Interviewer: A tryptophan on a surface loop stands out at this site. The target is a bacterial nuclease, with this sequence: MIDSKYTLSLLEKATEGLLYLSETDAPLVPFFWPDANAASLSPLSAARVLGFAGDKPDAPVKTTTLATFFRAATKEESWQSAQERAETSRFKDLVTTIKSTLKQPQVFRVGKVEMDVYIVGIVEGGYAGIKTRIVET

The starting design is a 75-residue minibinder: GKMSEAEIVSEIIEEVMESFEDVYYRARSYREALRILRKKLRKLMKRYGMPSEDFYRLWGRVREAYREFIRRARQ

Predicted complex (target, then binder):
């Protein structure tokens, strides 16, 4: 549908060349998960995220908020270089795009230490979002 | 005077970089070297009172600097 394709195009532009920093760097990759019950979609459960993502049904899942997940990436610091400041600005724009295009965005962290992260919300025709990968010890 | 945040960050990074040569020759692998440097960075950040949420940005700088050190050491 037009809204999901438009949403994906906006997310692609907002994430192009951007790396989410953890112990490793990882790109942020837009995705779309179609669902036939589009008109009555509700926010995903952890079990449904695992199903859509093709993860093991018993993989550990922790949720967090969009604000918490992007807090460090959107924080302006006086010691940042010009490049780092530009990256912070890009993350602020990304968060704005997520909020404006995804209904009820959720953040799921799948795994331990090495985690796939799904930022996902409701769009026409299913769910859309951004996948990245983090390593935290 | 009192050090600015930028001066504190610079000092932390410089102290980590001072260990690069020892870490390079002592560590058995690139992954082990990074583990050692990560611990050193966390310790220095705690000593200088830097918020833990700044870790990954400073860690990115350390990783880039160490990769550059290795590149030059292998020339």

How do they meet?

Designer: That tryptophan, the target's W79, lies against the binder's first and third helices. The third also reaches the target's acidic stretch from E23 to D25. Every structure and binding effect here comes from calculation rather than experiment. Each trial is compared with the parent sequence, the best design so far.

Interviewer: What does L58I+W59N do in the binder's third helix?

Designer: It is predicted to bind far worse, with no reliable placement on the target. In the parent, L58 rests against the target's W79, and W59 against E23. This trial alone cannot separate the substitutions.

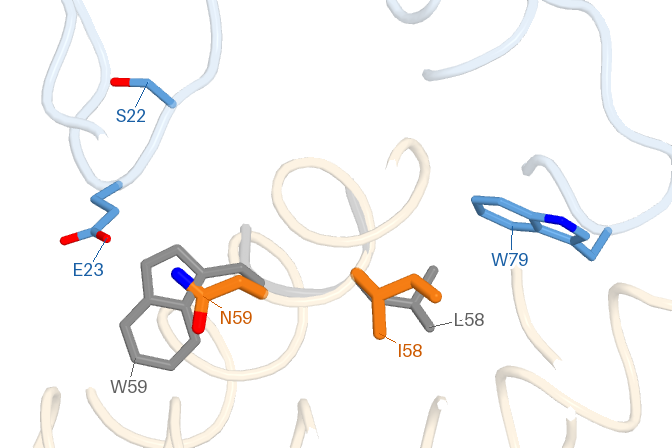
L58I+W59N laid onto the parent's pose, with old side chains gray, new ones orange, and target residues S22, E23 and W79 blue. In every panel, a dashed line is a polar contact in that particular model; the text goes by what most predictions agree on, which may be fewer bonds.

Interviewer: And W59N alone?

Designer: Computed binding is about unchanged, so the parent stays. Asparagine keeps the hydrogen bond to the target's E23 backbone but loses the ring's packing. The ring seems dispensable, which casts suspicion on L58I.

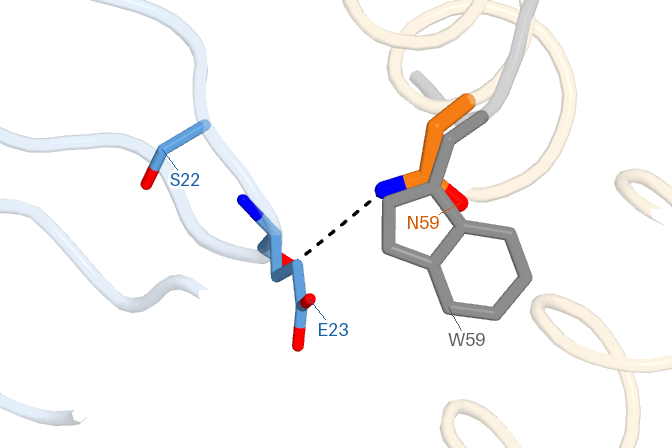
W59N beside the target's S22 and E23.

Interviewer: What about E53S, in the same helix?

Designer: The calculation has no real preference, and the parent stands. Glutamate forms a salt bridge with the target's K75, whereas serine only grazes A72. That bridge apparently contributes little.

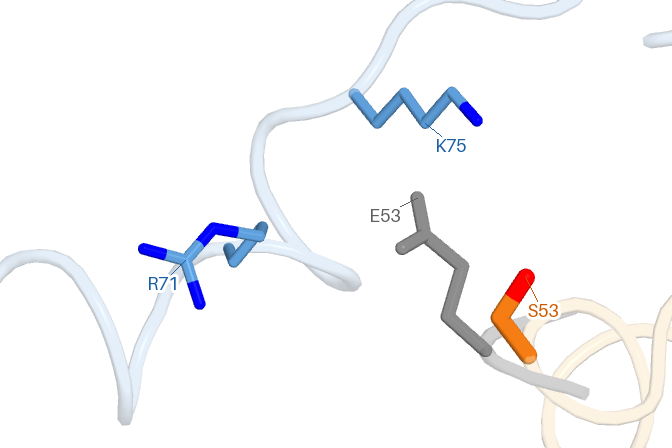
E53S with the target's R71 and K75.

Interviewer: How does E53K+Y56R fare?

Designer: It is strongly disfavored, and no dependable pose emerges. Lysine may repel the target's K75, while arginine replaces a ring lying along the target's L21, S22 and E23. Either could be responsible.

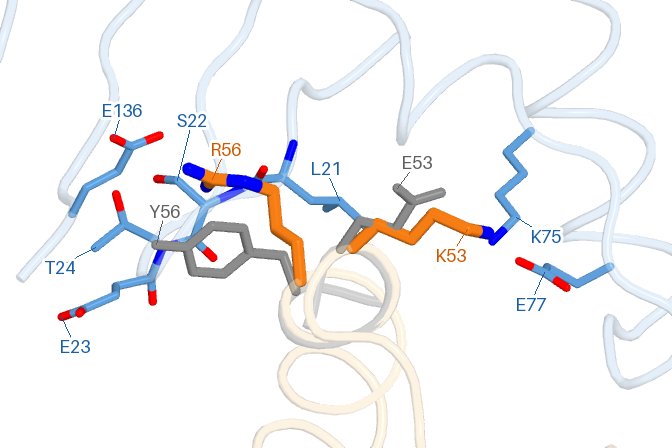
E53K+Y56R overlaid on the parent's pose, near target residues including L21, E23 and K75.

Interviewer: What happens with R61H?

Designer: Computed binding drops sharply, leaving the pose uncertain. The binder's R61 lies against the target's W79, hydrogen-bonds to its backbone and pairs with E84. Histidine, shorter and mostly neutral, probably cannot do all that.

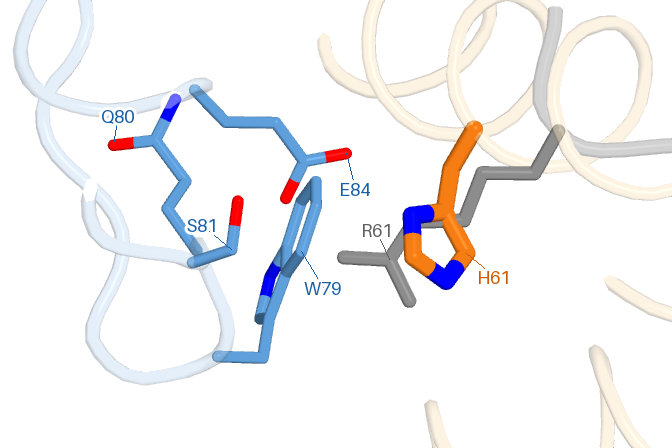
R61H with the target's W79, Q80, S81 and E84.

Interviewer: And E53D+R57F?

Designer: This pair is predicted to bind better and becomes the parent sequence. R57's hydrogen bonds to the target's T88 and the backbone of A72, A73 and K75 give way to a ring nestled among A73, W79, Q80, E84 and E87. D53 touches the target's R71 and A72 as well as K75. Elsewhere, the binder's R38 gains a hydrogen bond to T137, and its Y56 gains one to the L21 backbone. Burying the ring plausibly helps, but neither substitution can take sole credit.

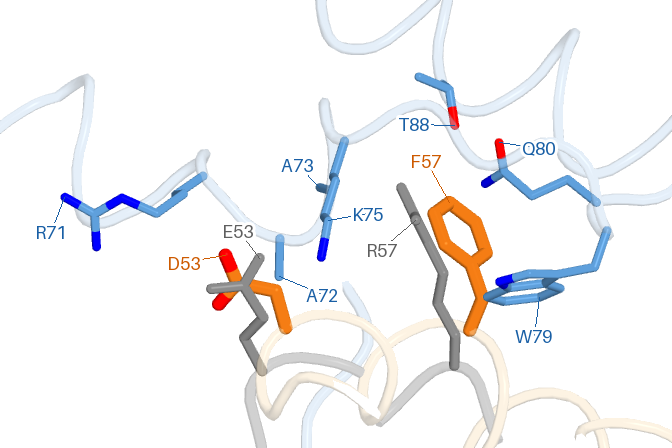
E53D+R57F among target residues including R71, A72, K75, W79 and T88.

Interviewer: Further along that helix, what does R63Y do?

Designer: Computed binding falls a long way, and the placement becomes unreliable. The binder's R63 forms a salt bridge with the target's D25 and a hydrogen bond to the T24 backbone. Tyrosine has no charge to offer.

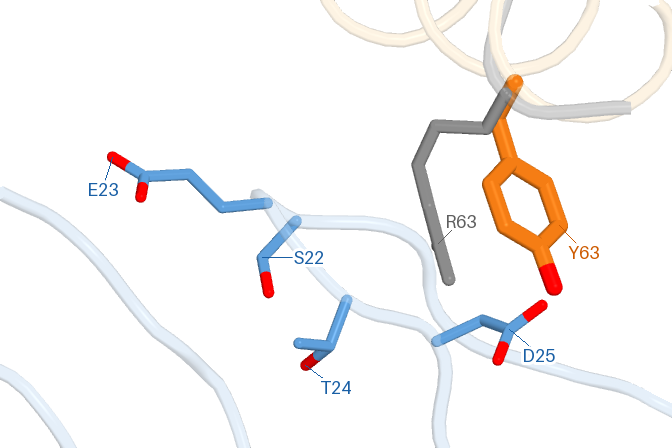
R63Y superposed on the parent's pose, by the target's S22 through D25.

Interviewer: And R63M?

Designer: It too is heavily disfavored, without a convincing pose. Methionine is long and flexible like arginine, so together these trials suggest that the target's D25 needs a charged, hydrogen-bonding partner.

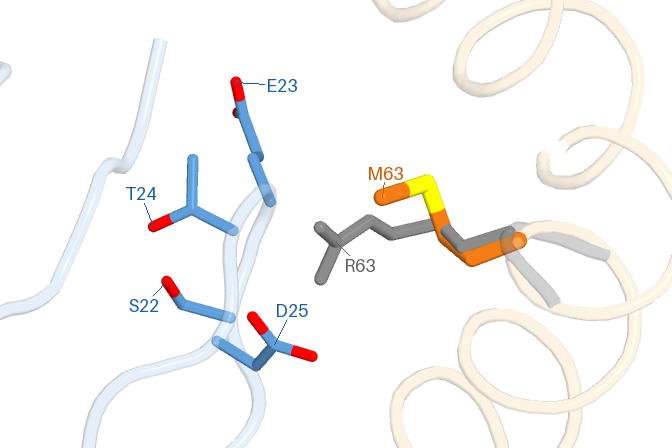
R63M laid onto the parent's pose, by the target's S22 through D25.

Interviewer: What about D53E+R71A, where R71 is the binder's own?

Designer: The prediction is much worse binding, with no settled pose. Glutamate may be too long for D53's place against the target's R71, A72 and K75. The binder's R71 makes no lasting target contact, but its loss could matter indirectly, so the cause stays open.

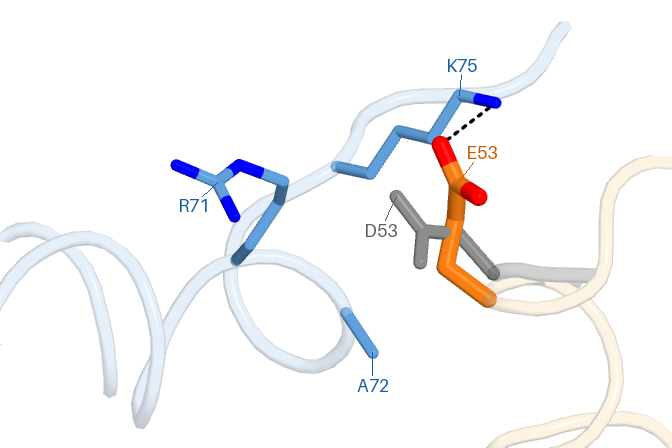
D53E with the target's R71, A72 and K75.

Interviewer: How about D53P?

Designer: Computed binding goes down. Proline touches the target's K75 but leaves R71 and A72, and the binder's D54 loses a salt bridge to K75. Removing a negative charge beside these basic residues may hurt, as may proline's constrained backbone.

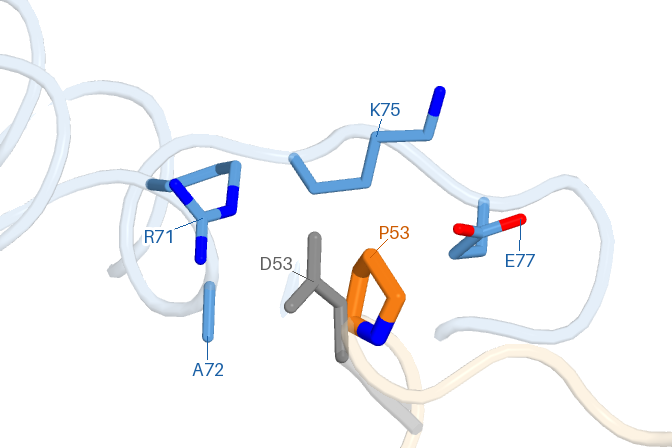
D53P near the target's R71, A72, K75 and E77.

Interviewer: What does F57Y do?

Designer: It is predicted to bind far worse, and cannot be placed with confidence. Phenylalanine sits among the target's A73, W79, Q80, E84 and E87. The added hydroxyl may find neither room nor a hydrogen-bond partner there.

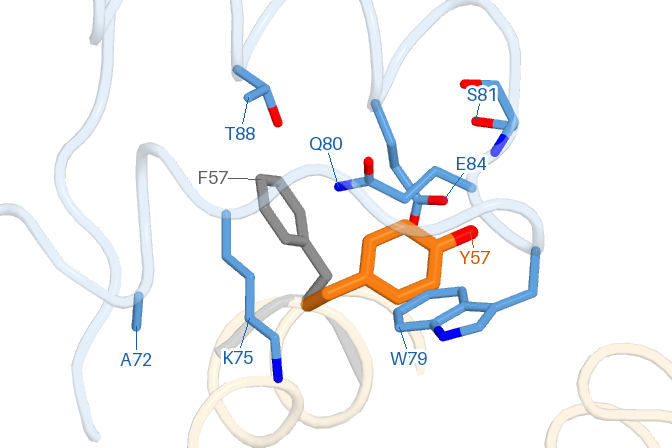
F57Y overlaid on the parent's pose, with target residues including W79, Q80, E84 and T88.

Interviewer: And L58A+R67I, both in the third helix?

Designer: The calculation strongly disfavors them and yields no trustworthy pose. Alanine offers less surface to the target's W79, and isoleucine cannot keep R67's salt bridge with the target's D25. Their effects cannot be separated.

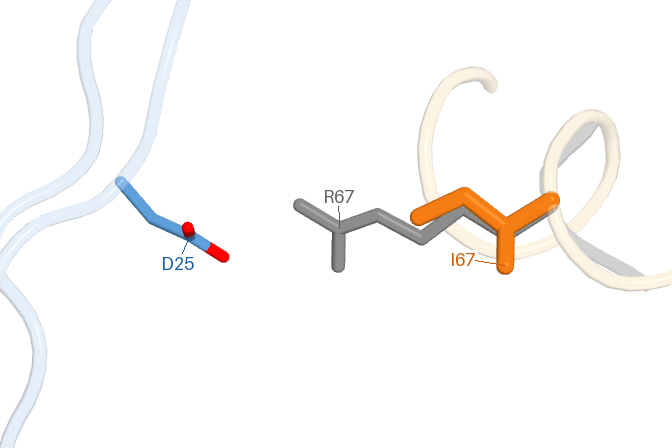
R67I superposed on the parent's pose, near the target's D25.

Interviewer: What about L58I by itself?

Designer: Computed binding plunges, and the pose is in doubt. Isoleucine is as hydrophobic as leucine but branches closer to the backbone, so it may fit the target's W79 poorly or strain the helix. That could also explain the first trial.

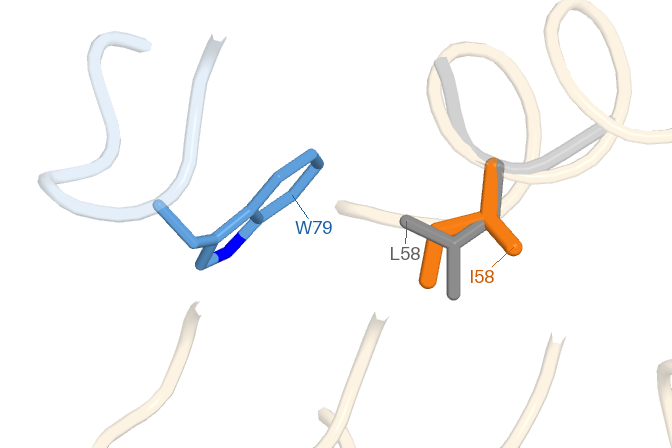
L58I laid onto the parent's pose, beside the target's W79.

Interviewer: What comes of G60R?

Designer: It is favored by the calculation and carried forward. Glycine only brushes the target's L21, while arginine lies against it and forms a salt bridge with E87. The binder's F57 now meets L21 too. The long side chain seems to fill a vacancy while delivering a complementary charge.

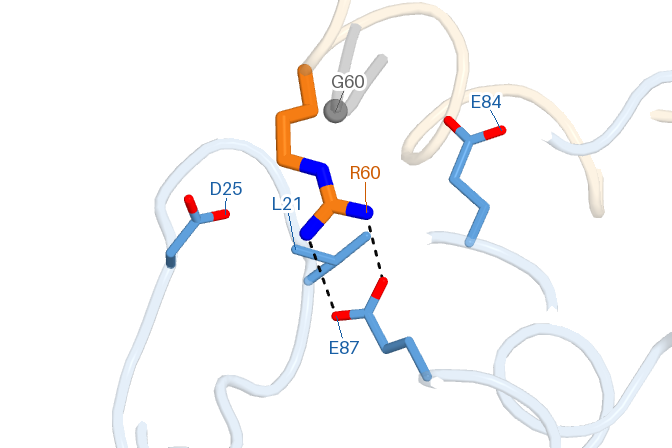
G60R with the target's L21, D25, E84 and E87.

Interviewer: And A65R, also in the third helix?

Designer: That is predicted to bind worse. Neither alanine nor arginine stays in touch with the target, so the contacts do not explain it.

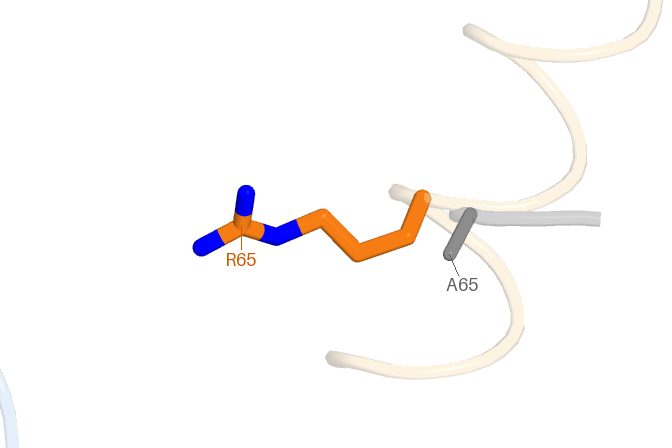
A65R, with no target residue close enough to draw.

Interviewer: How does A6E+L58R fare?

Designer: Computed binding goes far down, with no credible pose. The binder's A6, in the first helix, and L58 both touch the target's W79. Charges probably suit that nonpolar patch badly, though neither substitution is isolated.

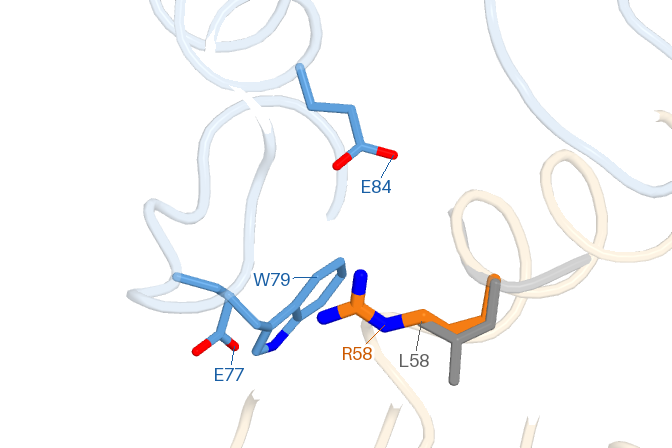
L58R overlaid on the parent's pose, with the target's E77, W79 and E84.

Interviewer: What about W59R?

Designer: It is predicted to bind far better and becomes the parent sequence. Arginine still touches the target's E23, but its backbone hydrogen bond moves from E23 to S22, and it adds a salt bridge with E136. The binder's M50 also comes against W79. Since asparagine made little difference earlier, reach and positive charge are the likely advantages.

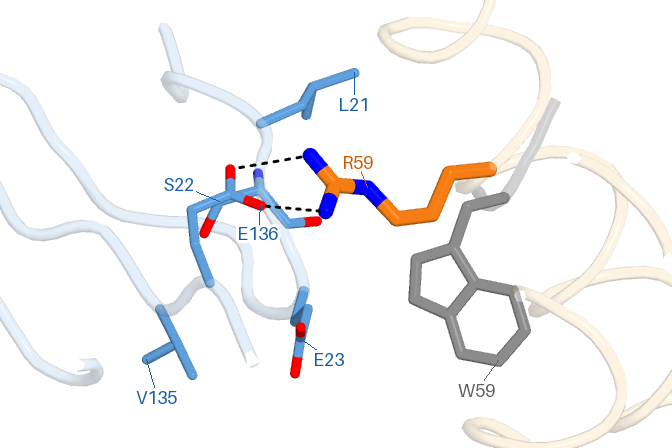
W59R among the target's L21, S22, E23, V135 and E136.

Interviewer: And E5L, in the first helix?

Designer: Computed binding hardly moves, so the parent is kept. Glutamate hydrogen-bonds to the target's S78 but sits near the like-charged E77. Leucine gives up both and only skims that loop, so loss and relief may cancel.

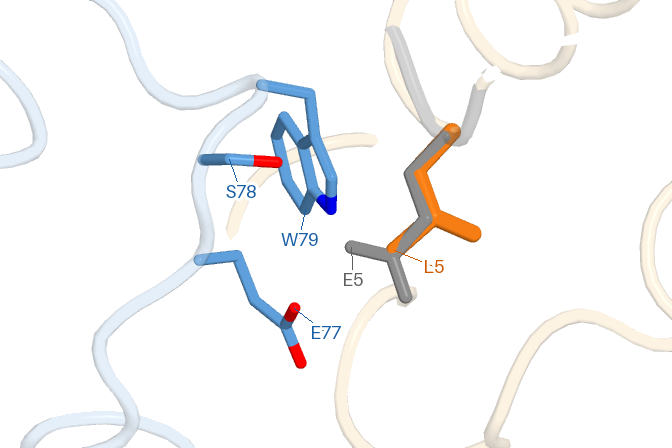
E5L beside the target's E77, S78 and W79.

Interviewer: What does V9Q+L58I do?

Designer: It is strongly disfavored, and its placement is unresolved. The binder's V9 and L58 both contact the target's W79. L58I alone already brings a large predicted loss, so this says little about V9Q.

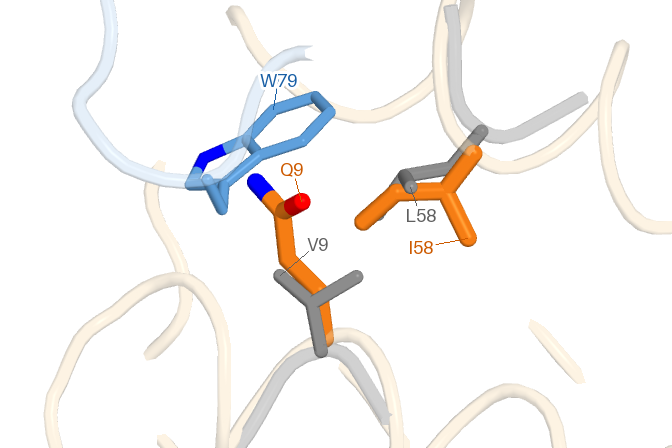
V9Q+L58I superposed on the parent's pose, around the target's W79.

Interviewer: Which design is best overall?

Designer: The one carrying E53D+R57F+W59R+G60R. It is predicted to bind far better than the start, with a confidently modelled interface: GKMSEAEIVSEIIEEVMESFEDVYYRARSYREALRILRKKLRKLMKRYGMPSDDFYFLRRRVREAYREFIRRARQ

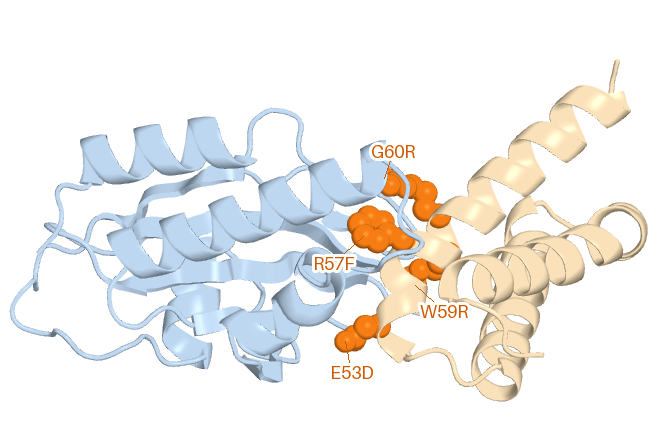
The whole final complex, target pale blue and binder pale orange, with side chains that differ from the start as orange spheres.

Interviewer: So what does this target want from a binder?

Designer: The predictions favor a closely fitted nonpolar patch around the target's W79, with phenylalanine at binder position 57 and leucine at 58, joined by A6, V9 and M50. Even small changes, tyrosine at 57 or isoleucine at 58, are heavily disfavored.

Around that patch, they favor arginines that reach the target's acids: 59 to E136, 60 to E87, 61 to E84 and 63 to D25. The target's basic R71 is met by the binder's D53, and its L21 by the binder's Y56, though the evidence for those is less direct.

They argue against proline at 53, histidine at 61, uncharged replacements at 63, and arginine at 65, where it has no partner on the target.